# Tuning a nanobody against UPF0235 protein DD381_00290

The starting design is a 118-residue nanobody that sits across strands, loops and a helix of its target, UPF0235 protein DD381_00290 from Lentisphaerota.

Target sequence: MENEAFLLTEKNGWVTFKCRVQPGSSKNKIAGLYCDSLKITLNAPPVDGKANEELIKFLAKTLDIPKSSVLIISGLTSRNKSIRCNLSKTKFLSMIKLP

Starting nanobody: QVQLVESGGGLVQAGGSLRLSCAASGSISSFNSIGWYRQAPGKERELVAAIDIPDDSPYYADSVKGRFTISRDNAKNTVYLQMNSLKPEDTAVYYCAAFSEKYDDDYWGQGTQVTVSS

This is the structural model for those sequences.
Amino acid sequence: MENEAFLLTEKNGWVTFKCRVQPGSSKNKIAGLYCDSLKITLNAPPVDGKANEELIKFLAKTLDIPKSSVLIISGLTSRNKSIRCNLSKTKFLSMIKLP
Amino acid sequence: QVQLVESGGGLVQAGGSLRLSCAASGSISSFNSIGWYRQAPGKERELVAAIDIPDDSPYYADSVKGRFTISRDNAKNTVYLQMNSLKPEDTAVYYCAAFSEKYDDDYWGQGTQVTVSS
């Protein structure tokens, strides 16, 4: 957990991190780490619009922030994404629970 | 520093069409994504459509798929949103936004109002 915190950057109340998304799963969860990325499974079909919408909802709920505070800044059509969220690094680390 | 300026909003009857333009003051090819967000009164801002620049692939929210088309003209540093079959629920302020992973900057326009009357 703490070694992975160094991959999380923070600027002006926003944190940025990478994730690897696996749609078509039975449940939404943070499944662990994949290289420098947070591995996330989604209960959504592997259709870009539906998967991204589910990702945003899942992250907003997990981090207890509005959906508008979750931005996909790169990788809209890729499994590998960079995400920016409006919360502190400390809160992010307190809300994210790795298995 | 890049500036984004939206235009093309207005009042239109349901079933009508509008074309929004987003003119960038610099090259749009350097972004990871550029596209359109909208915010209706009392609602959270939501992604409508965007271009994934490295892949040159359009992305659409489910609510607009089949009705809206995003495109770009790199020579003019401009992104367009063709909005067809407009519905009253499309009424919102539409914002152009561009994001770069390499440059830790997010760029937003000031917005253009779209009002769809029944």

Numbering is sequential along each chain and follows no antibody scheme. In the binder's CDR3 loop, F99 rests on target L71 and I73, E101 hydrogen-bonds to target S74 and S82, and D104 and D106 form salt bridges with target R84. N32 in CDR1 also meets target S74. In CDR2, D52 and S57 engage target T77, while Y59 leans on the target's helix. Framework residues E44 and D62 add polar contacts.

The structures and binding effects are all predictions, not measurements, and could be mistaken. Every mutation is made in the binder, on the running best design.

1. Does the variant with P58T and E101L lose affinity for the target? Yes, it is predicted to lose affinity. Binder position 58 only grazes target T77 with either side chain. L101 lies against target I73 and S82 but cannot make glutamate's hydrogen bonds to S74 and S82. Those bonds may be worth more than the new nonpolar contact, though the two mutations cannot be judged separately.

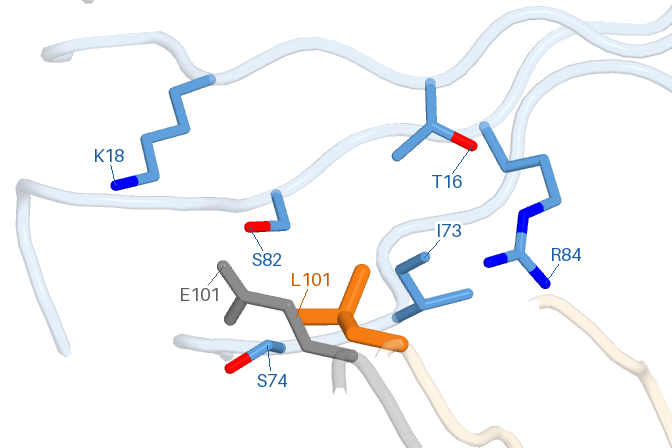
E101L is shown near target I73, S74 and S82, with the old side chain gray, the new one orange and target residues blue. The close-ups each come from a single predicted structure, whose polar contacts are dashed; only those that persist from model to model count as bonds in the text.

2. Is D106V worth making? Probably not, as binding is predicted to fall. Valine still touches target R84, but without a negative charge it cannot keep the salt bridge. Binder D104 gains a backbone hydrogen bond to R84, while binder S57 loses contact with target T77. Simply touching the arginine seems a poor substitute for pairing with its charge.

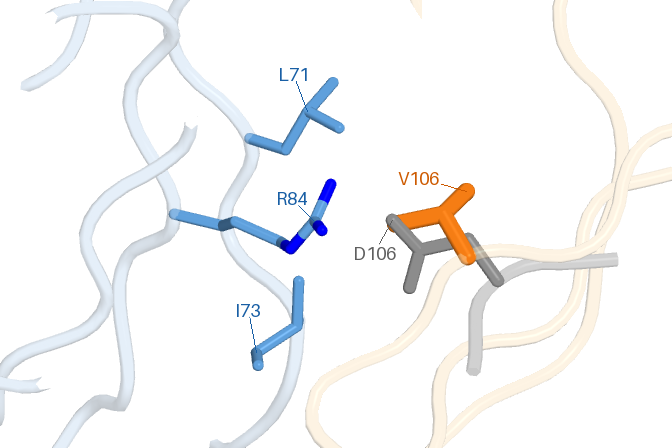
D106V is shown with target L71, I73 and R84.

3. Do S33T and Y59S reduce the binder's affinity? No, predicted affinity increases, and both are carried forward in the new running best. Binder S33 hardly reached the target, whereas T33 hydrogen-bonds to the backbone of target I73 and rests against L76. At binder position 59, the bulky tyrosine lay on target D48, G49 and N52, and the small serine meets L76 instead. Binder D52 also gains contact with L76, so a closer fit around this leucine may be the benefit, although neither mutation can take the credit alone. Elsewhere, binder D104 gains a salt bridge with target K11, and binder D62 loses its bridge to target K50 while still touching it.

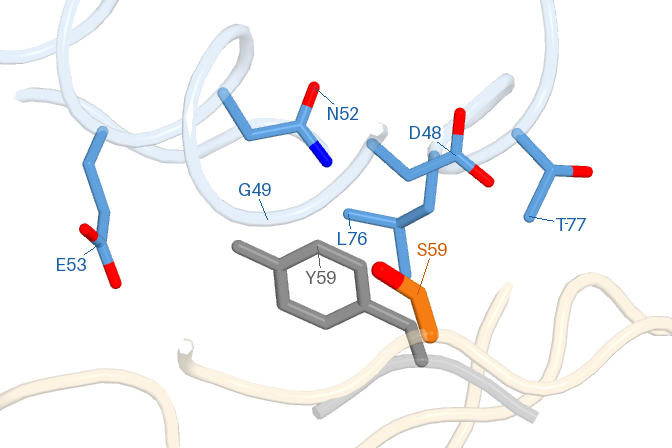
Y59S is shown with target D48, G49, N52 and L76.

4. Does the variant with D52E and S59P enhance binding? No, it sharply reduces predicted binding. Binder D52 hydrogen-bonds to the backbone of target G75, L76 and T77, and to the T77 side chain. Glutamate, one carbon longer, keeps the G75 and L76 bonds but loses those to T77, suggesting that reach matters as well as charge. Binder P59 touches target D48 and L76, but its rigid ring may strain the binder's backbone.

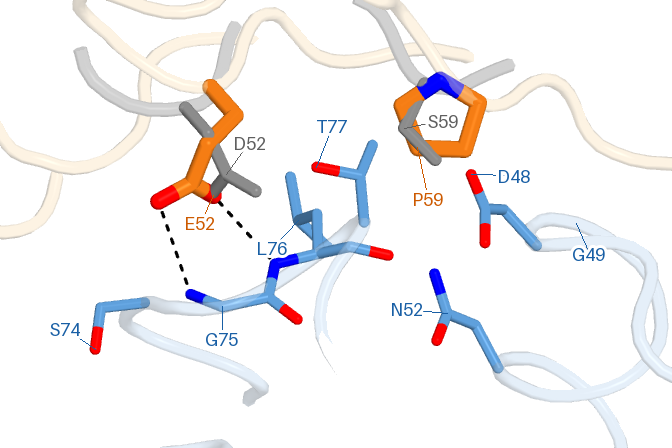
D52E and S59P are shown with target D48, G75, L76 and T77.

5. Is the variant with F99Y and E101S predicted to improve on the running best? No, it is a large step backward. No reliable bound structure emerges, so only the old contacts offer clues. Tyrosine adds a polar hydroxyl to a ring that lay on the nonpolar target residues L71 and I73. Serine may be too short to reach target S74 and S82 as glutamate did.

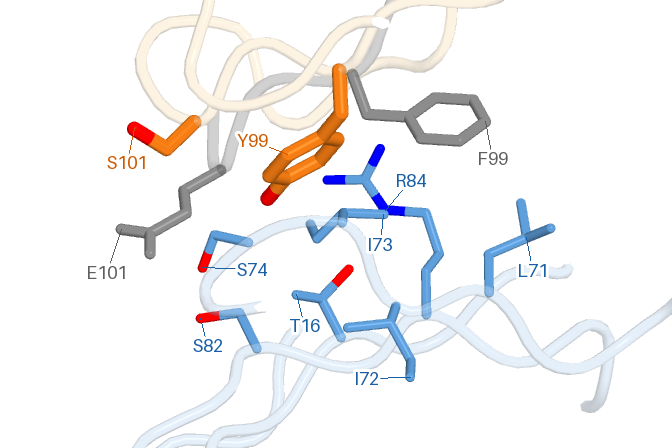
F99Y and E101S are laid onto the earlier design's pose, beside target L71, I73, S74 and S82.

6. Do D52Y and Y103Q make the binder stick better? No, modelled binding is far worse, and the variant cannot be placed on the target with any certainty. Binder Y103 only brushed target R84, while D52 held the target loop from G75 to T77 through hydrogen bonds. Replacing that compact carboxylate with a large ring is the likelier cause.

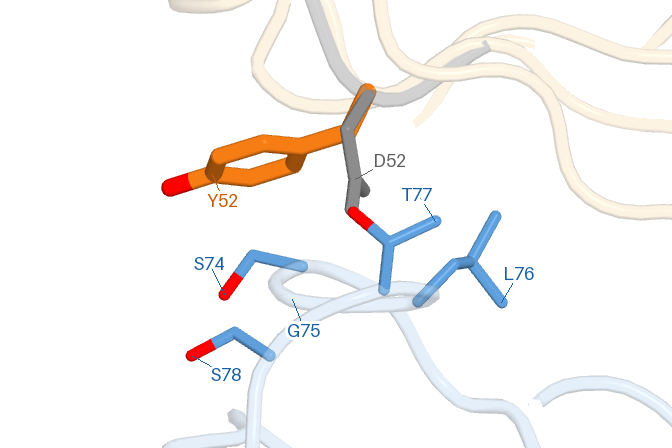
D52Y is overlaid on the earlier design's pose, beside target G75, L76 and T77.

7. Does the E101H variant lose affinity? Yes, a large loss is predicted, and this time a single mutation is responsible. Binder E101 lay against target S74 and S82 and hydrogen-bonded to both. Histidine is shorter, stiffer and mostly neutral, so it probably cannot span the two hydroxyls in the same way. Its own contacts are unknown because the modelled complex is unreliable.

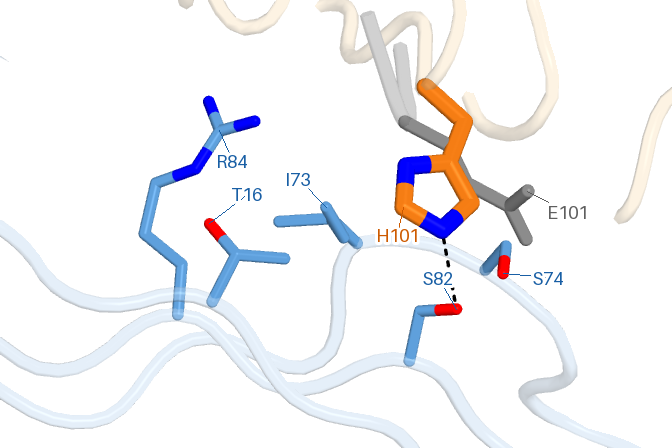
E101H is shown with target I73, S74, S82 and R84.

8. Would N32A with K102L be worthwhile? Probably not, since binding is expected to fall steeply. The variant has no clear placement on the target. Alanine removes the amide from binder N32, which sat against target S74. Binder K102 had no consistent target contact, but exchanging its charge for a greasy side chain could alter the shape of CDR3.

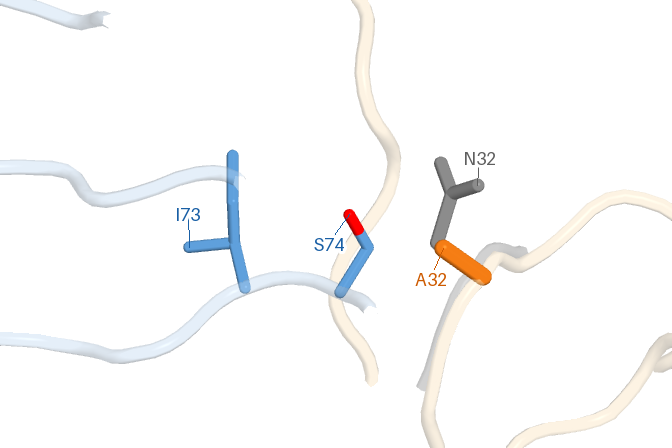
N32A is shown with target I73 and S74.

9. Do P58A and S100D reduce affinity? Yes, computed affinity drops a long way. Binder position 58 still only skims target T77. The backbone of binder S100 hydrogen-bonded to target R84, but D100 scarcely meets it, so an acid near this arginine does not guarantee a salt bridge. Binder E44 also loses a hydrogen bond to target S68, and binder D104 its salt bridge with target K11, which may reflect a wider shift in fit.

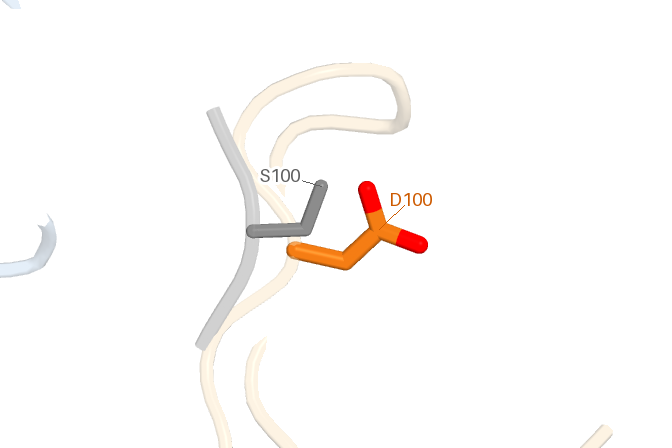
S100D is shown with no target residue near enough to draw.

10. Does the D106H variant enhance binding? No, predicted binding is greatly reduced, and its position on the target is uncertain. Binder D106 both touched target R84 and paired with its charge. Histidine, like valine earlier, removes the negative charge, and its greater bulk may explain the heavier penalty.

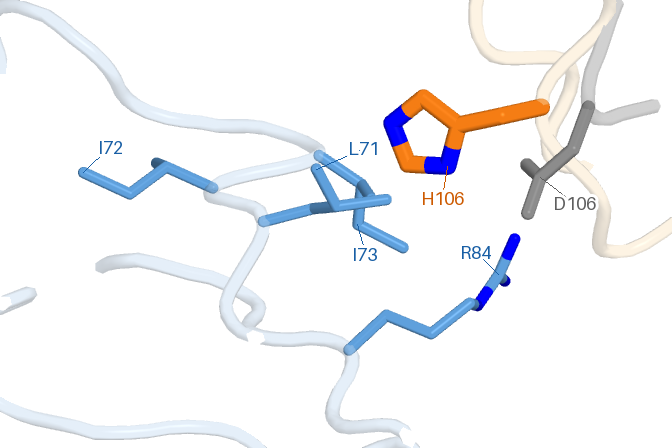
D106H is laid onto the earlier design's pose, near target L71, I73 and R84.

11. Is the variant with F99I and Y103W an improvement on the running best? No, the prediction is a major setback, with no trustworthy complex to inspect. Isoleucine is still hydrophobic, but its branched shape may not cover target L71 and I73 as the flat phenyl ring did. Tryptophan adds bulk where binder Y103 made only glancing contact with target R84. Either change could be responsible.

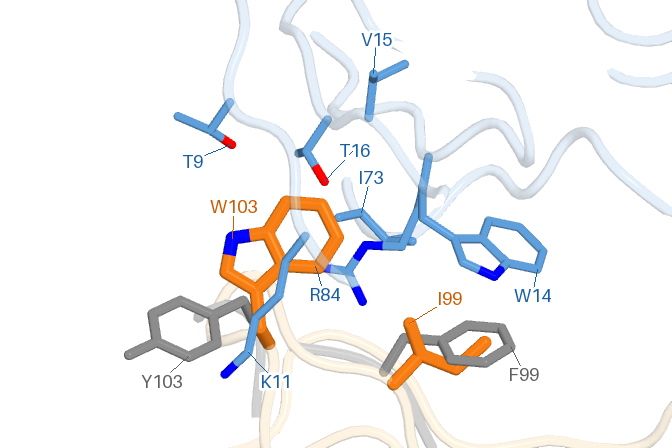
Y103W and F99I are shown with target K11, W14, I73 and R84.

12. Do N32D and D106E help the binder hold on? No, they make predicted binding much worse and leave the bound arrangement unresolved. N32D places a charge where a neutral amide met target S74. D106E keeps the charge that paired with target R84 but extends its reach. Both look conservative, yet at least one seems to disturb a precise fit.

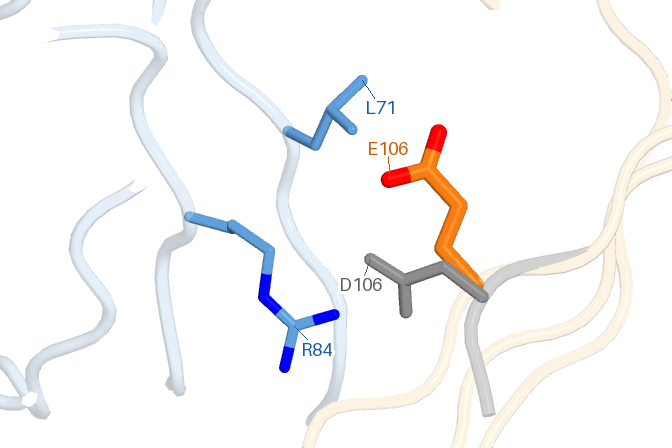
D106E is overlaid on the earlier design's pose, near target L71 and R84.

13. Does the S57R variant lose affinity? No, it gains predicted affinity and becomes the running best, adding S57R to S33T and Y59S. Arginine lies against target T77, as serine did, and its longer side chain may cover more of it. Binder D52 now presses against target T77 in place of L76, and binder D104 loses its salt bridge with target K11. R57 forms no salt bridge with the target, and the contacts do not clearly explain the gain.

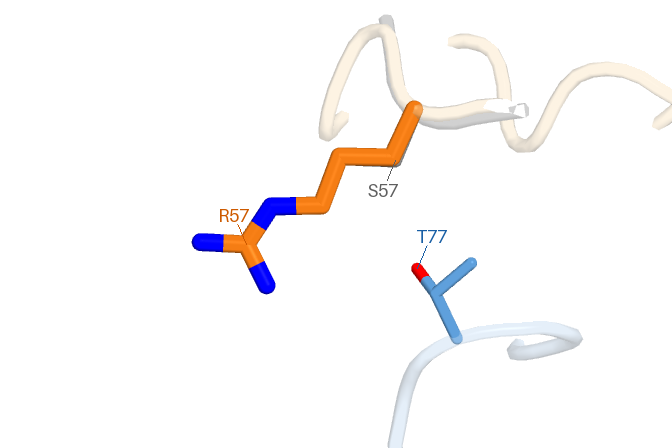
S57R is shown with target T77.

14. Is it worth combining D55E with F99Y? Probably not, as a steep fall in binding is predicted and no dependable binding arrangement is found. Binder D55 was only at the fringe of target T77, whereas F99 sat on target L71 and I73. F99Y has now appeared in two poor variants, which casts suspicion on its hydroxyl.

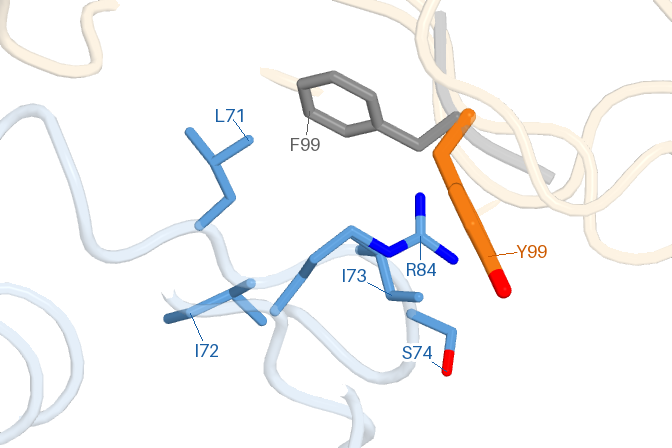
F99Y is laid onto the earlier design's pose, beside target L71, I72 and I73.

15. Does D52I reduce the binder's affinity? Yes, modelled affinity decreases sharply, and the variant's placement is in doubt. Binder D52 hydrogen-bonded to the backbone of target L76 and T77 and to the T77 hydroxyl. Isoleucine's side chain can make none of these bonds. Together with the glutamate and tyrosine variants, this suggests that the target loop needs a short hydrogen-bond acceptor.

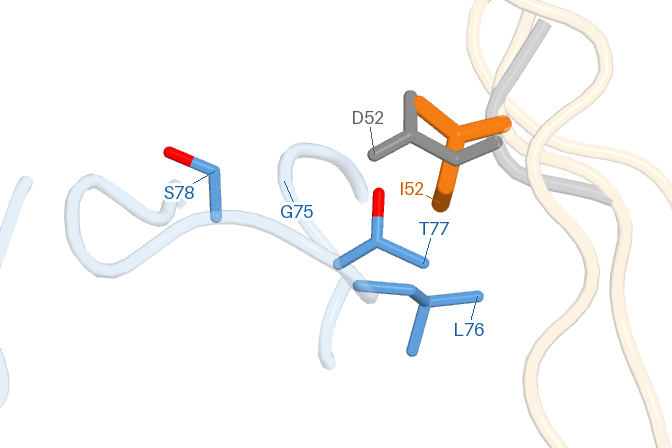
D52I is overlaid on the earlier design's pose, beside target G75, L76 and T77.

16. Does the variant with N32M and F99Y enhance binding? No, it is predicted to bind far more weakly, and its contacts cannot be read reliably. Methionine replaces the small polar amide beside target S74, and tyrosine again brings a hydroxyl toward target L71 and I73. Every variant altering binder N32 or F99 has fared badly, though neither position has been changed alone.

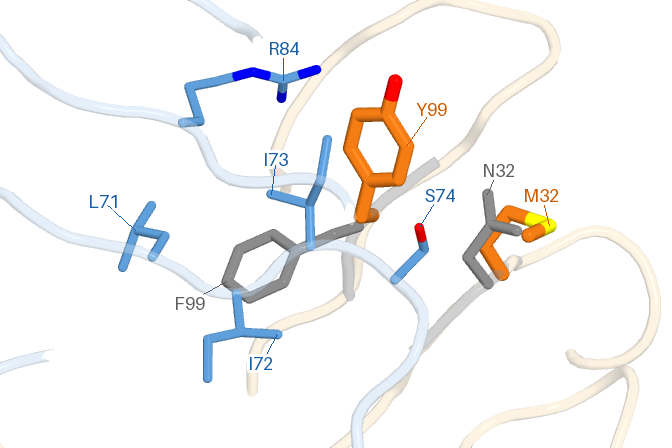
F99Y and N32M are laid onto the earlier design's pose, near target L71, I73 and S74.

17. Is the variant with D55E and Y103E predicted to beat the running best? Yes, it is an improvement, and both mutations are kept. Binder position 55 remains at the edge of target T77. Binder Y103 only brushed target K11 in the running best, whereas E103 makes a backbone hydrogen bond to target R84. Because that bond uses the main chain, glutamate may help by letting CDR3 settle differently, though its effect is not separated from that of D55E. Contact with target L76 also passes from binder T33 to D52. That D55E is tolerated here points further to F99Y as the trouble in variant 14.

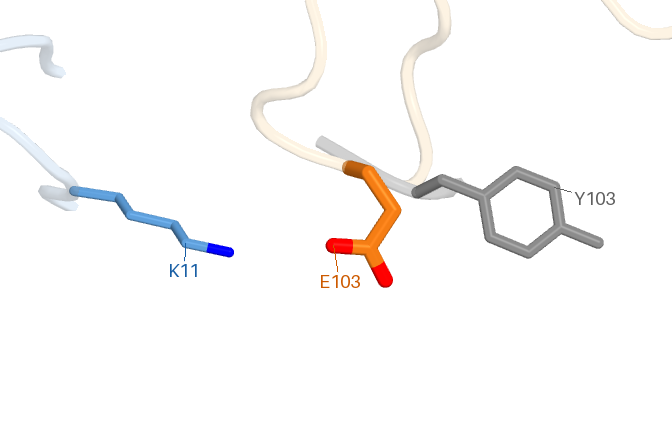
Y103E is shown with target K11.

The best design overall carries S33T, D55E, S57R, Y59S and Y103E. It is predicted to bind far better than the starting design, and its interface is modelled with confidence.

Final nanobody: QVQLVESGGGLVQAGGSLRLSCAASGSISSFNTIGWYRQAPGKERELVAAIDIPEDRPSYADSVKGRFTISRDNAKNTVYLQMNSLKPEDTAVYYCAAFSEKEDDDYWGQGTQVTVSS

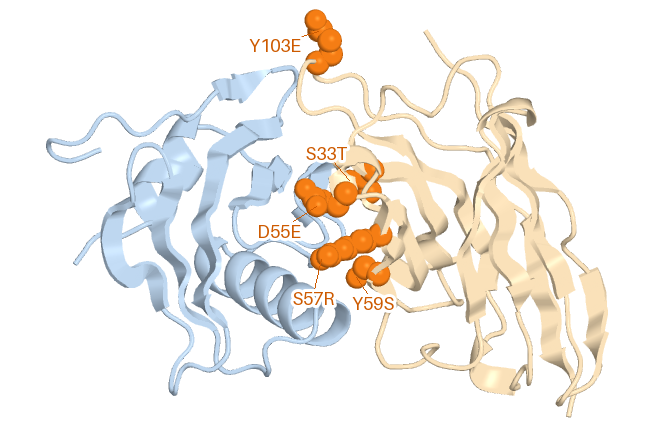
The whole final complex is shown with the target pale blue, the binder pale orange and the side chains that differ from the start as orange spheres.

What does this target want from a binder? The predictions favor a short acid at binder position 52 to hydrogen-bond with target L76 and T77, glutamate at 101 to span target S74 and S82, and aspartate at 106 to pair with target R84. Single mutations support the importance of all three. Paired mutations also point to keeping binder F99, a plain aromatic ring, on target L71 and I73, and binder N32, a neutral amide, beside target S74. Framework contacts complete the interface but are untested: binder E44 with target P66 to S68, binder D62 with target K50 and E53, and binder W108 with target L71.

The predicted gains come from around that core: binder T33 at the backbone of target I73 together with a small S59 by target L76, binder R57 against target T77, and glutamates at binder positions 55 and 103 as a pair. The predictions argue against trading the core acids for nonpolar or aromatic side chains, and against assuming that a small change is safe. Every variant that lengthens binder D52 or D106 by one carbon, or adds a hydroxyl to F99, is predicted to bind far worse.